Client: The target is a Mor transcription activator domain-containing protein from Nitrospina sp., possibly just one domain of it. Where does my antibody Fv sit?

Target: MKIKTENILGEDLSGHELLSMIAKADITVAREVARTFGGKKVYFPRWESIQRRARDREITELRIMLKLPGDLAKMFGLSRNRILKIIRKGLNRRFPCGLT

Starting design: VH: EVQLVESGGGLVQPGGSLRLSCAASGFSKGLPGTHWVRQAPGKGLEWVASIDLNNGVTSYADSVKGRFTISADTSKNTAYLQMNSLRAEDTAVYYCARYTYYRRSGRYYSGIYWGQGTLVTVSS VL: DIQMTQSPSSLSASVGDRVTITCRASQSIYNILAWYQQKPGKAPKLLIYSASRLQSGVPSRFSGSRSGTDFTLTISSLQPEDFATYYCQQYWDEPLTFGQGTKVEIK

Modelled complex:
């Protein structure tokens, strides 16, 4: 006999640090994560990679808002060429194939 | 409320000099750059120069490089355009424009404010 | 330098008409293009940036689109206050260049 999902308690997840942490915030989310990814290897990107993605999005948005590449280079402490590469990648991702 | 007040235009002979001012009021902290755009009588718009008020980075149109200098006094919230070696083709209405933007909930919001323009006439 | 070829140079239209203005860039500028409105004796007013983003306070009858290096400003139902000259501007690379303008006149 299987236990209904709503009857899985936080203490049933307490042997797993990640599920316990999620369950403290939202037990329903913790249950869904456990059901979806249970028994699978799951890679979490490094926090630095997440921060770089957010930075790159911000650089692209500021470019759209008329901030020039030289200003962005100084503002973010990156080379002008690195800024241009970030912007081109960000614009291509947002507007693939030249569509708006 | 945000206001831009331009001054310094007038009649000048070829080879002369003028200094334009763009004084701002009502802007919040962290003002973005100031741009100068000109429009010759009966003609279209032409970008002239830009300065970022936070870091002092400047840029110029090729037609004015070496003759015009953009600067700012952040204590007076004022940008300047020093125009030297003026030519007849510099005759135009000169506008200043300033951008304000802020971030809220991961979304940018922008405003662009323009002055009323100041006429520069270069004539013998 | 990036040339912006704007068409038409002028047009006549009636209140309620759908108006379309186009700009073509001489090279790729991605979507880094703005549209301005200017009335006689007044400073330009930003309508659209990033090809299709409507500036705050601009009526929803204005819209913009991009296909490659071709950009379009559309006014879905022309109003009396929309009779003006319109400019596109690329801000991808210096010098920041404008189209020559399109004068929209009452028929």
């Amino acid at each position: 006999m299987k236990i209904k999902t709503e009857n899985i308690l936080g203490e049933d997840l307490s042997g797993h640090e990640l599920l316990s942490m999620i369950a403290k915030a939202d037990i329903t989310v913790a249950r869904e994560v456990a059901r979806t990814f249970g028994g699978k290897k799951v890679y979490f990107p490094r926090w630095e990679s997440i921060q770089r993605r957010a930075r790159d999005r911000e650089i692209t948005e500021l470019r759209i808002m008329l901030k020039l590449p030289g200003d962005l280079a100084k503002m973010f402490g990156l080379s002008r060429n690195r800024i241009l590469k970030i912007i081109r990648k960000g614009l291509n991702r947002r507007f693939p194939c030249g569509l708006t | 409320e945000v206001q831009l007040v331009e001054s310094g235009g007038g009649l000048v002979q070829p080879g002369g000099s003028l200094r334009l001012s763009c004084a701002a009021s009502g802007f919040s902290k962290g003002l973005p750059g100031t741009h100068w755009v000109r429009q010759a009588p009966g003609k279209g718009l032409e970008w002239v120069a830009s300065i970022d008020l936070n870091n002092g980075v400047t840029s110029y149109a090729d037609s004015v490089k070496g003759r015009f200098t953009i600067s700012a006094d952040t204590s007076k919230n004022t940008a300047y355009l020093q125009m030297n070696s003026l030519r007849a083709e510099d005759t135009a209405v000169y506008y200043c424009a300033r951008y304000t933007y802020y971030r809220r909930s991961g979304r940018y919001y922008s405003g662009i404010y323009w002055g009323q323009g100041t006429l520069v006439t270069v004539s013998s | 330098d990036i040339q912006m070829t704007q068409s038409p140079s002028s047009l006549s239209a009636s209140v309620g008409d759908r108006v379309t203005i186009t700009c073509r860039a001489s090279q790729s500028i991605y979507n880094i293009l703005a549209w301005y409105q200017q009335k006689p004796g007044k400073a330009p007013k930003l309508l659209i940036y990033s090809a299709s983003r409507l500036q705050s306070g601009v009526p929803s009858r204005f819209s913009g689109s991009r296909s490659g290096t071709d950009f379009t400003l559309t006014i879905s139902s022309l109003q009396p206050e929309d009779f003006a000259t319109y400019y596109c501007q690329q801000y991808w690379d210096e010098p920041l260049t404008f189209g020559q303008g399109t004068k929209v006149e009452i028929k």

Consultant: On a largely helical surface. Numbering sequentially along each chain, it covers the target's hydrophobic I64, M65, L66 and L91, bordered by charged residues such as E58, K67 and D71. All structures and outcomes here are computed predictions, not measurements.

Client: What does heavy-chain N55->T + light-chain I32->W do?

Consultant: This candidate ranks worse than the start, with no reliable pose. N55, in CDR-H2, originally hydrogen-bonds through its backbone to target K74, while I32, in CDR-L1, rests against target I64 and L91. Tryptophan may be too bulky there, but either edit could be responsible.

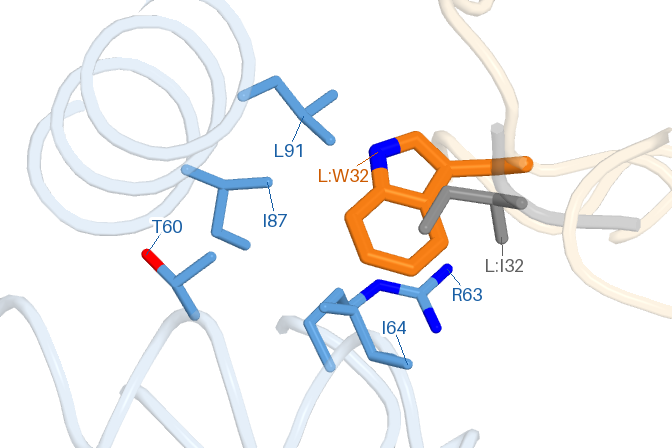
Light-chain I32->W near target I64 and L91, with the old side chain gray, the new one orange and target residues blue. Each close-up shows one of several predicted models, with close polar atoms joined by dashes; the text counts only contacts that most of the models share.

Client: And heavy-chain Y99->V, in CDR-H3?

Consultant: It ranks about the same, so the start remains the running best. Valine touches target L66 as tyrosine does, suggesting the ring is dispensable.

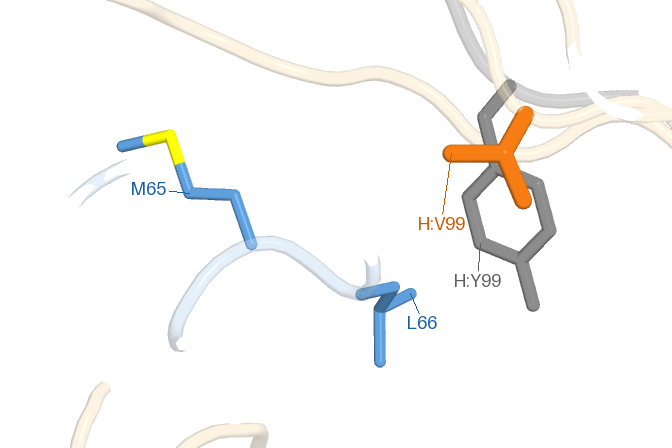
Heavy-chain Y99->V beside target M65 and L66.

Client: What about heavy-chain S110->P, in the same loop?

Consultant: The ranking hardly moves. Proline, like serine, lies against target M65 and reaches nothing new.

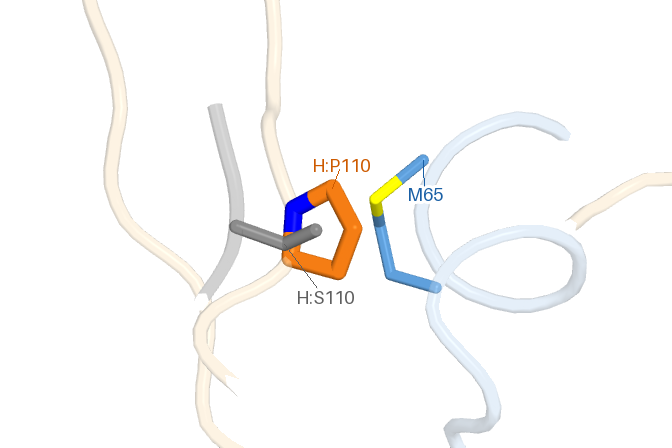
Heavy-chain S110->P beside target M65.

Client: How does heavy-chain Y99->F + light-chain Y30->R + light-chain S50->E fare?

Consultant: It ranks worse, and its placement is uncertain. At the start, Y99 meets target L66, Y30 lies on target R88 and L91, and S50 grazes target I64. Arginine near arginine, or glutamate against a hydrophobic residue, could be costly.

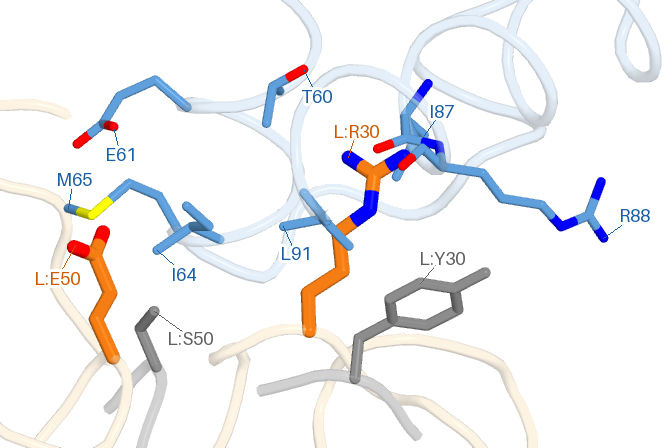
Light-chain Y30->R + S50->E near target I64, R88 and L91, laid onto the earlier pose.

Client: And heavy-chain S110->M?

Consultant: That ranks better and becomes the running best. Serine reaches only target M65; methionine covers L66 too, so its long, flexible, nonpolar side chain probably fills this patch more fully. Heavy-chain N55 and Y101 gain hydrogen bonds to target D71 and the M65 backbone respectively, though light-chain R53 loses its salt bridge to target E61.

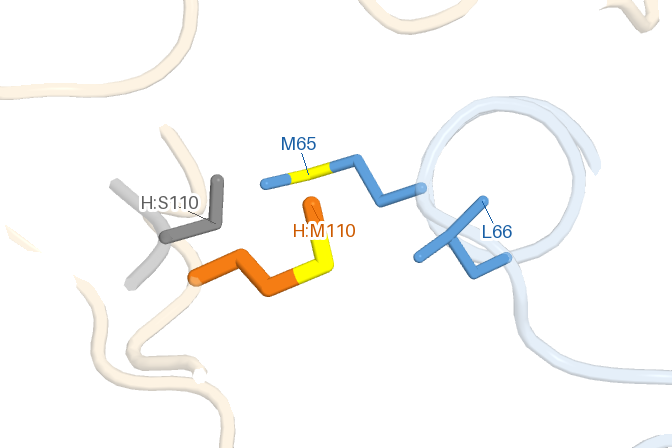
Heavy-chain S110->M beside target M65 and L66.

Client: What comes of heavy-chain Y108->K + light-chain L96->I?

Consultant: It ranks level with the running best and is not kept. In CDR-H3, lysine trades tyrosine's hydrogen bond with target E58 for a salt bridge, and still touches target L62. In CDR-L3, isoleucine only brushes target L68, which leucine sits against. Gains and losses may cancel.

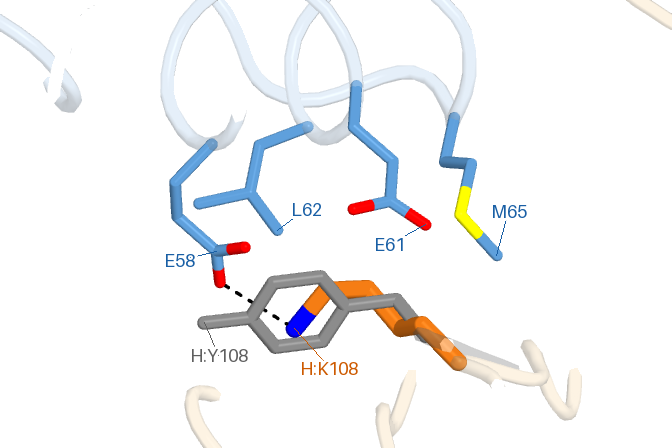
Heavy-chain Y108->K near target E58, E61, L62 and M65.

Client: How about heavy-chain Y109->M + light-chain Y91->Q + light-chain E94->Y?

Consultant: This one ranks far worse, without a dependable pose. Y109 and E94 only skim the target beforehand. Y91, in CDR-L3, hydrogen-bonds with target R63 and I64 and nestles against I64 and L66, making its replacement the likeliest cause, though unproven.

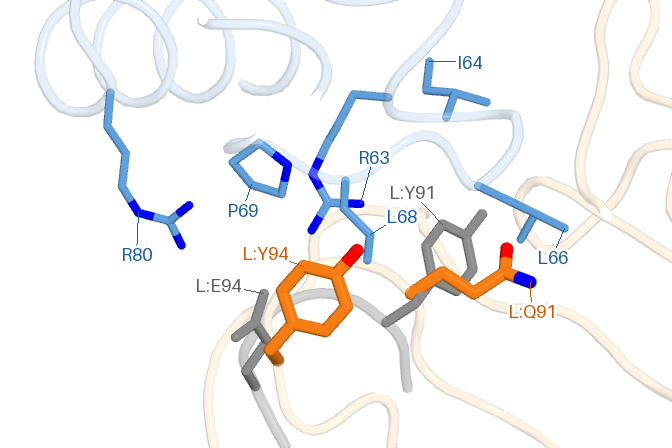
Light-chain Y91->Q + E94->Y near target I64, L66 and L68, laid onto the earlier pose.

Client: And light-chain N31->G, in CDR-L1?

Consultant: Alone, it ranks far worse, and no trustworthy pose emerges. Asparagine leans on target F95. Glycine has no side chain to offer and may also loosen the loop.

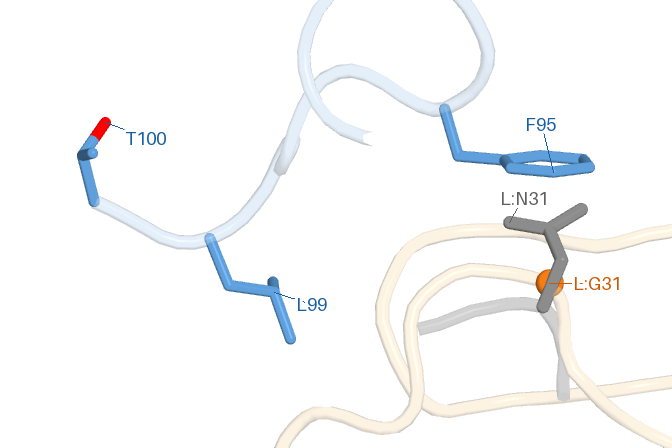
Light-chain N31->G near target F95.

Client: What about heavy-chain V57->F + light-chain Y91->F + light-chain L96->F?

Consultant: The candidate ranks far worse, with its pose unresolved. In the running best, CDR-H2's V57 fits against target G70, D71 and K74, and L96 against target L68. Larger rings may crowd those spots, while Y91 loses a hydroxyl that may bond to the target's I64 backbone.

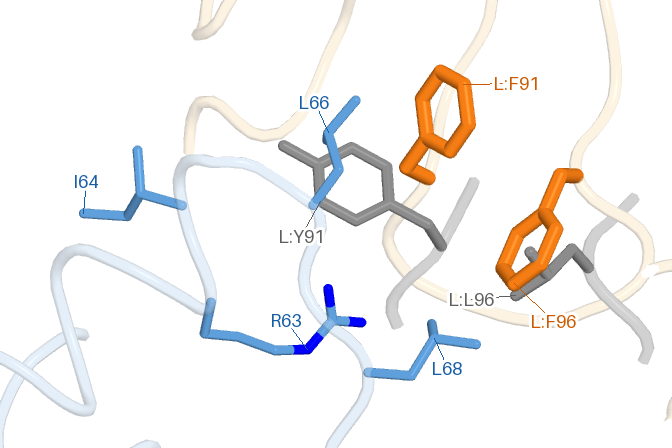
Light-chain Y91->F + L96->F near target I64, L66 and L68.

Client: And heavy-chain S50->D + light-chain Y30->P?

Consultant: Together they rank far worse and yield no convincing pose. S50, in CDR-H2, sits at the edge of target L68, an unpromising neighbor for a charge. Proline removes the ring resting on target L91 and may distort CDR-L1.

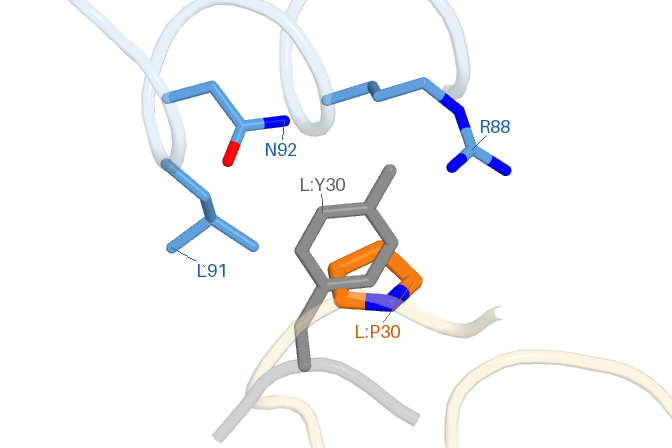
Light-chain Y30->P near target R88, L91 and N92.

Client: How does heavy-chain Y99->V + heavy-chain Y108->W + light-chain N31->S do?

Consultant: It ranks better, and all three edits carry forward. Tryptophan keeps tyrosine's hydrogen bond to target E58 and contact with L62, adding a backbone hydrogen bond to E61, which heavy-chain R107 now salt-bridges. Serine preserves the contact with target F95. Valine grazes target M65 and L66, where tyrosine no longer has steady contact. Tryptophan is a plausible contributor, but is never tried alone.

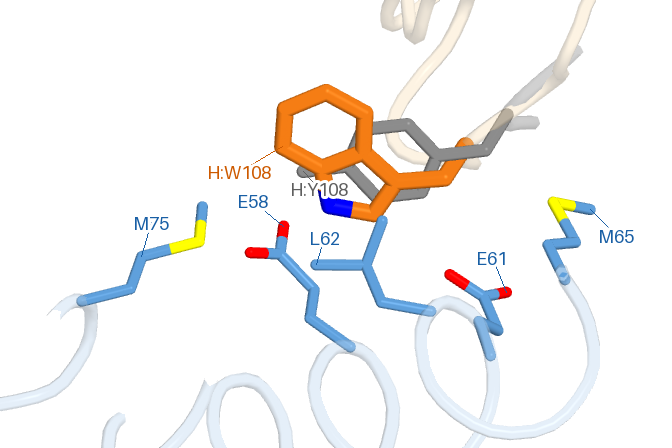
Heavy-chain Y108->W among target E58, E61, L62, M65 and M75.

Client: What of light-chain Y49->T + Y91->N + L96->T?

Consultant: It ranks far worse, leaving the binding position unclear. Framework Y49 covers target I64 and M65, Y91 covers I64 and L66, and L96 covers L68. Smaller polar side chains probably leave that hydrophobic stretch poorly buried.

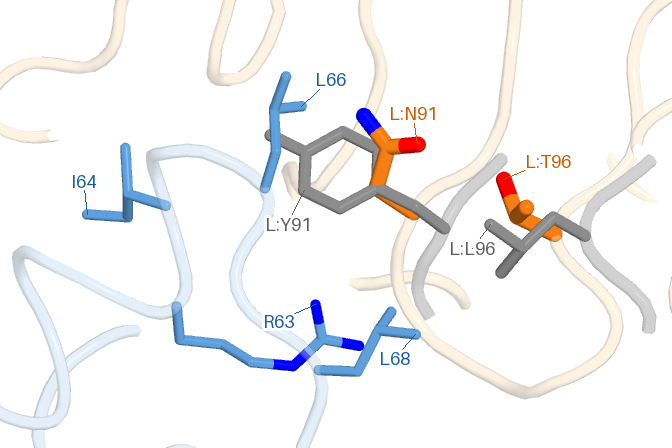
Light-chain Y91->N + L96->T near target I64, L66 and L68, laid onto the earlier pose.

Client: And heavy-chain M110->L + light-chain Y49->R?

Consultant: The pair ranks far worse. Leucine retains methionine's contacts with target M65 and L66, whereas arginine keeps M65 but loses tyrosine's contact with I64. Heavy-chain R107 also loses its salt bridge to target E61. Charge beside the hydrophobic patch is suspect, though leucine's branched shape could matter too.

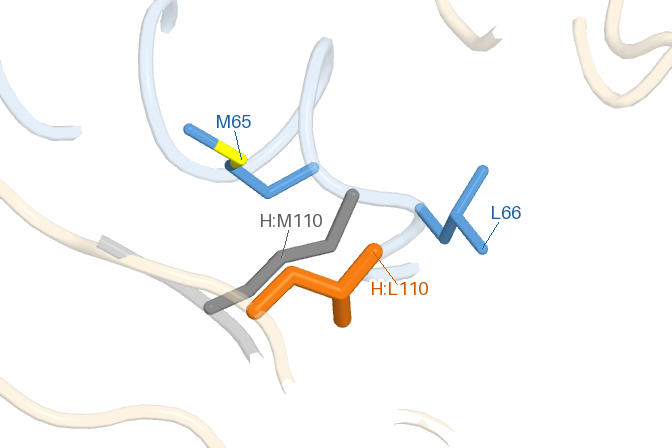
Heavy-chain M110->L beside target M65 and L66.

Client: What happens with heavy-chain G33->N + light-chain I32->L?

Consultant: This ranks better and takes over as the running best. Glycine in CDR-H1 has no steady contact, while asparagine hydrogen-bonds to target K67 and D71, its amide able both to accept and to donate. Leucine keeps isoleucine's contacts with target I64 and L91 and adds R63, although light-chain W92 loses target I87. Either edit may supply the gain.

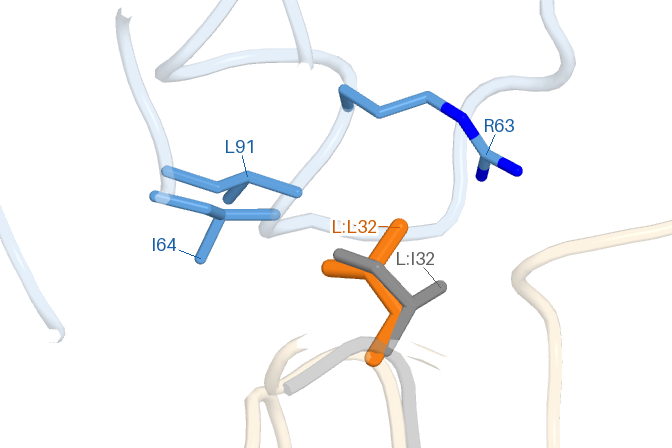
Light-chain I32->L beside target R63, I64 and L91.

Client: And heavy-chain V57->L + light-chain S52->V?

Consultant: The ranking is essentially unchanged, so neither is kept. Leucine exchanges target K74 for G70 while retaining D71. In CDR-L2, valine settles onto target F95, which serine only grazes. Light-chain L32 and Y49 lose target I64 and M65 respectively, perhaps offsetting that.

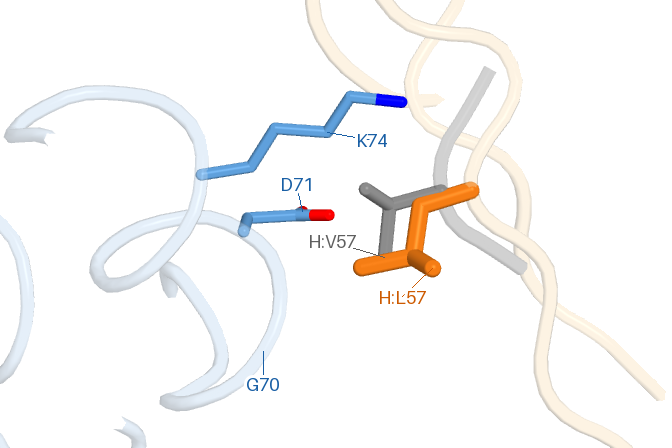
Heavy-chain V57->L near target G70, D71 and K74.

Client: How about heavy-chain S50->A + heavy-chain Y109->W + light-chain W92->Y?

Consultant: It ranks much like the running best, which stays. Positions 50 and 109 still scarcely reach target L68 and M65. Tyrosine keeps tryptophan's backbone hydrogen bond to target R63 and adds a hydrogen bond to R88, but light-chain L32 loses target I64.

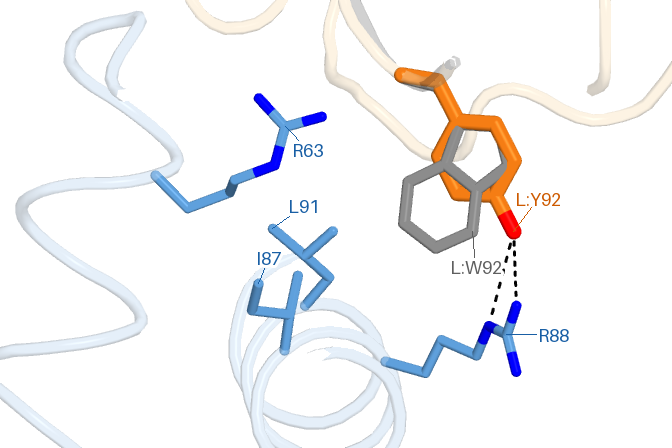
Light-chain W92->Y near target R63, I87, R88 and L91.

Client: Which design is best overall?

Consultant: The one carrying heavy-chain G33->N + Y99->V + Y108->W + S110->M and light-chain N31->S + I32->L. It ranks far better than the start, with moderate confidence in its predicted interface.

Final design: VH: EVQLVESGGGLVQPGGSLRLSCAASGFSKGLPNTHWVRQAPGKGLEWVASIDLNNGVTSYADSVKGRFTISADTSKNTAYLQMNSLRAEDTAVYYCARVTYYRRSGRWYMGIYWGQGTLVTVSS VL: DIQMTQSPSSLSASVGDRVTITCRASQSIYSLLAWYQQKPGKAPKLLIYSASRLQSGVPSRFSGSRSGTDFTLTISSLQPEDFATYYCQQYWDEPLTFGQGTKVEIK

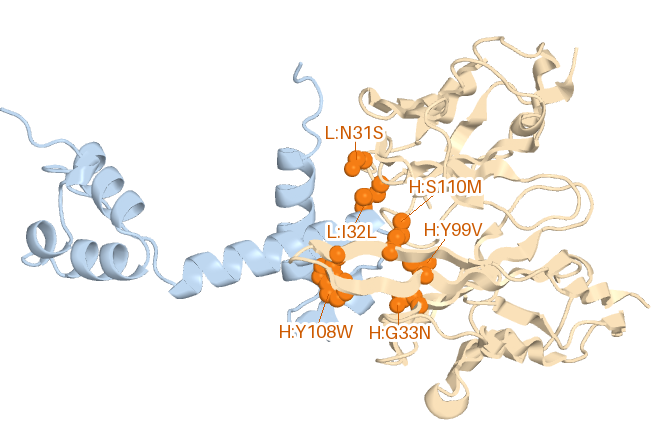
The whole final complex, target pale blue and binder pale orange, with side chains that differ from the start as orange spheres.

Client: So what does this target want from a binder?

Consultant: The predictions favor nonpolar cover over target I64, M65, L66 and L68, supplied by heavy-chain M110 and light-chain L32, Y49, Y91 and L96. Beside that, they favor light-chain Y30 on target L91 and a small side chain at light-chain 31 against target F95.

The charged border suits polar partners: heavy-chain N33, D52 and N55 around target K67 and D71, and heavy-chain R103, R107 and W108 at target E58 and E61.

They disfavor glycine at light-chain 31. Every candidate replacing light-chain Y30, Y49 or Y91 also ranks worse, though always with other edits, so those tyrosines look worth keeping. Be wary too of new charges beside the hydrophobic patch and of bulky rings at light-chain 32 or 96.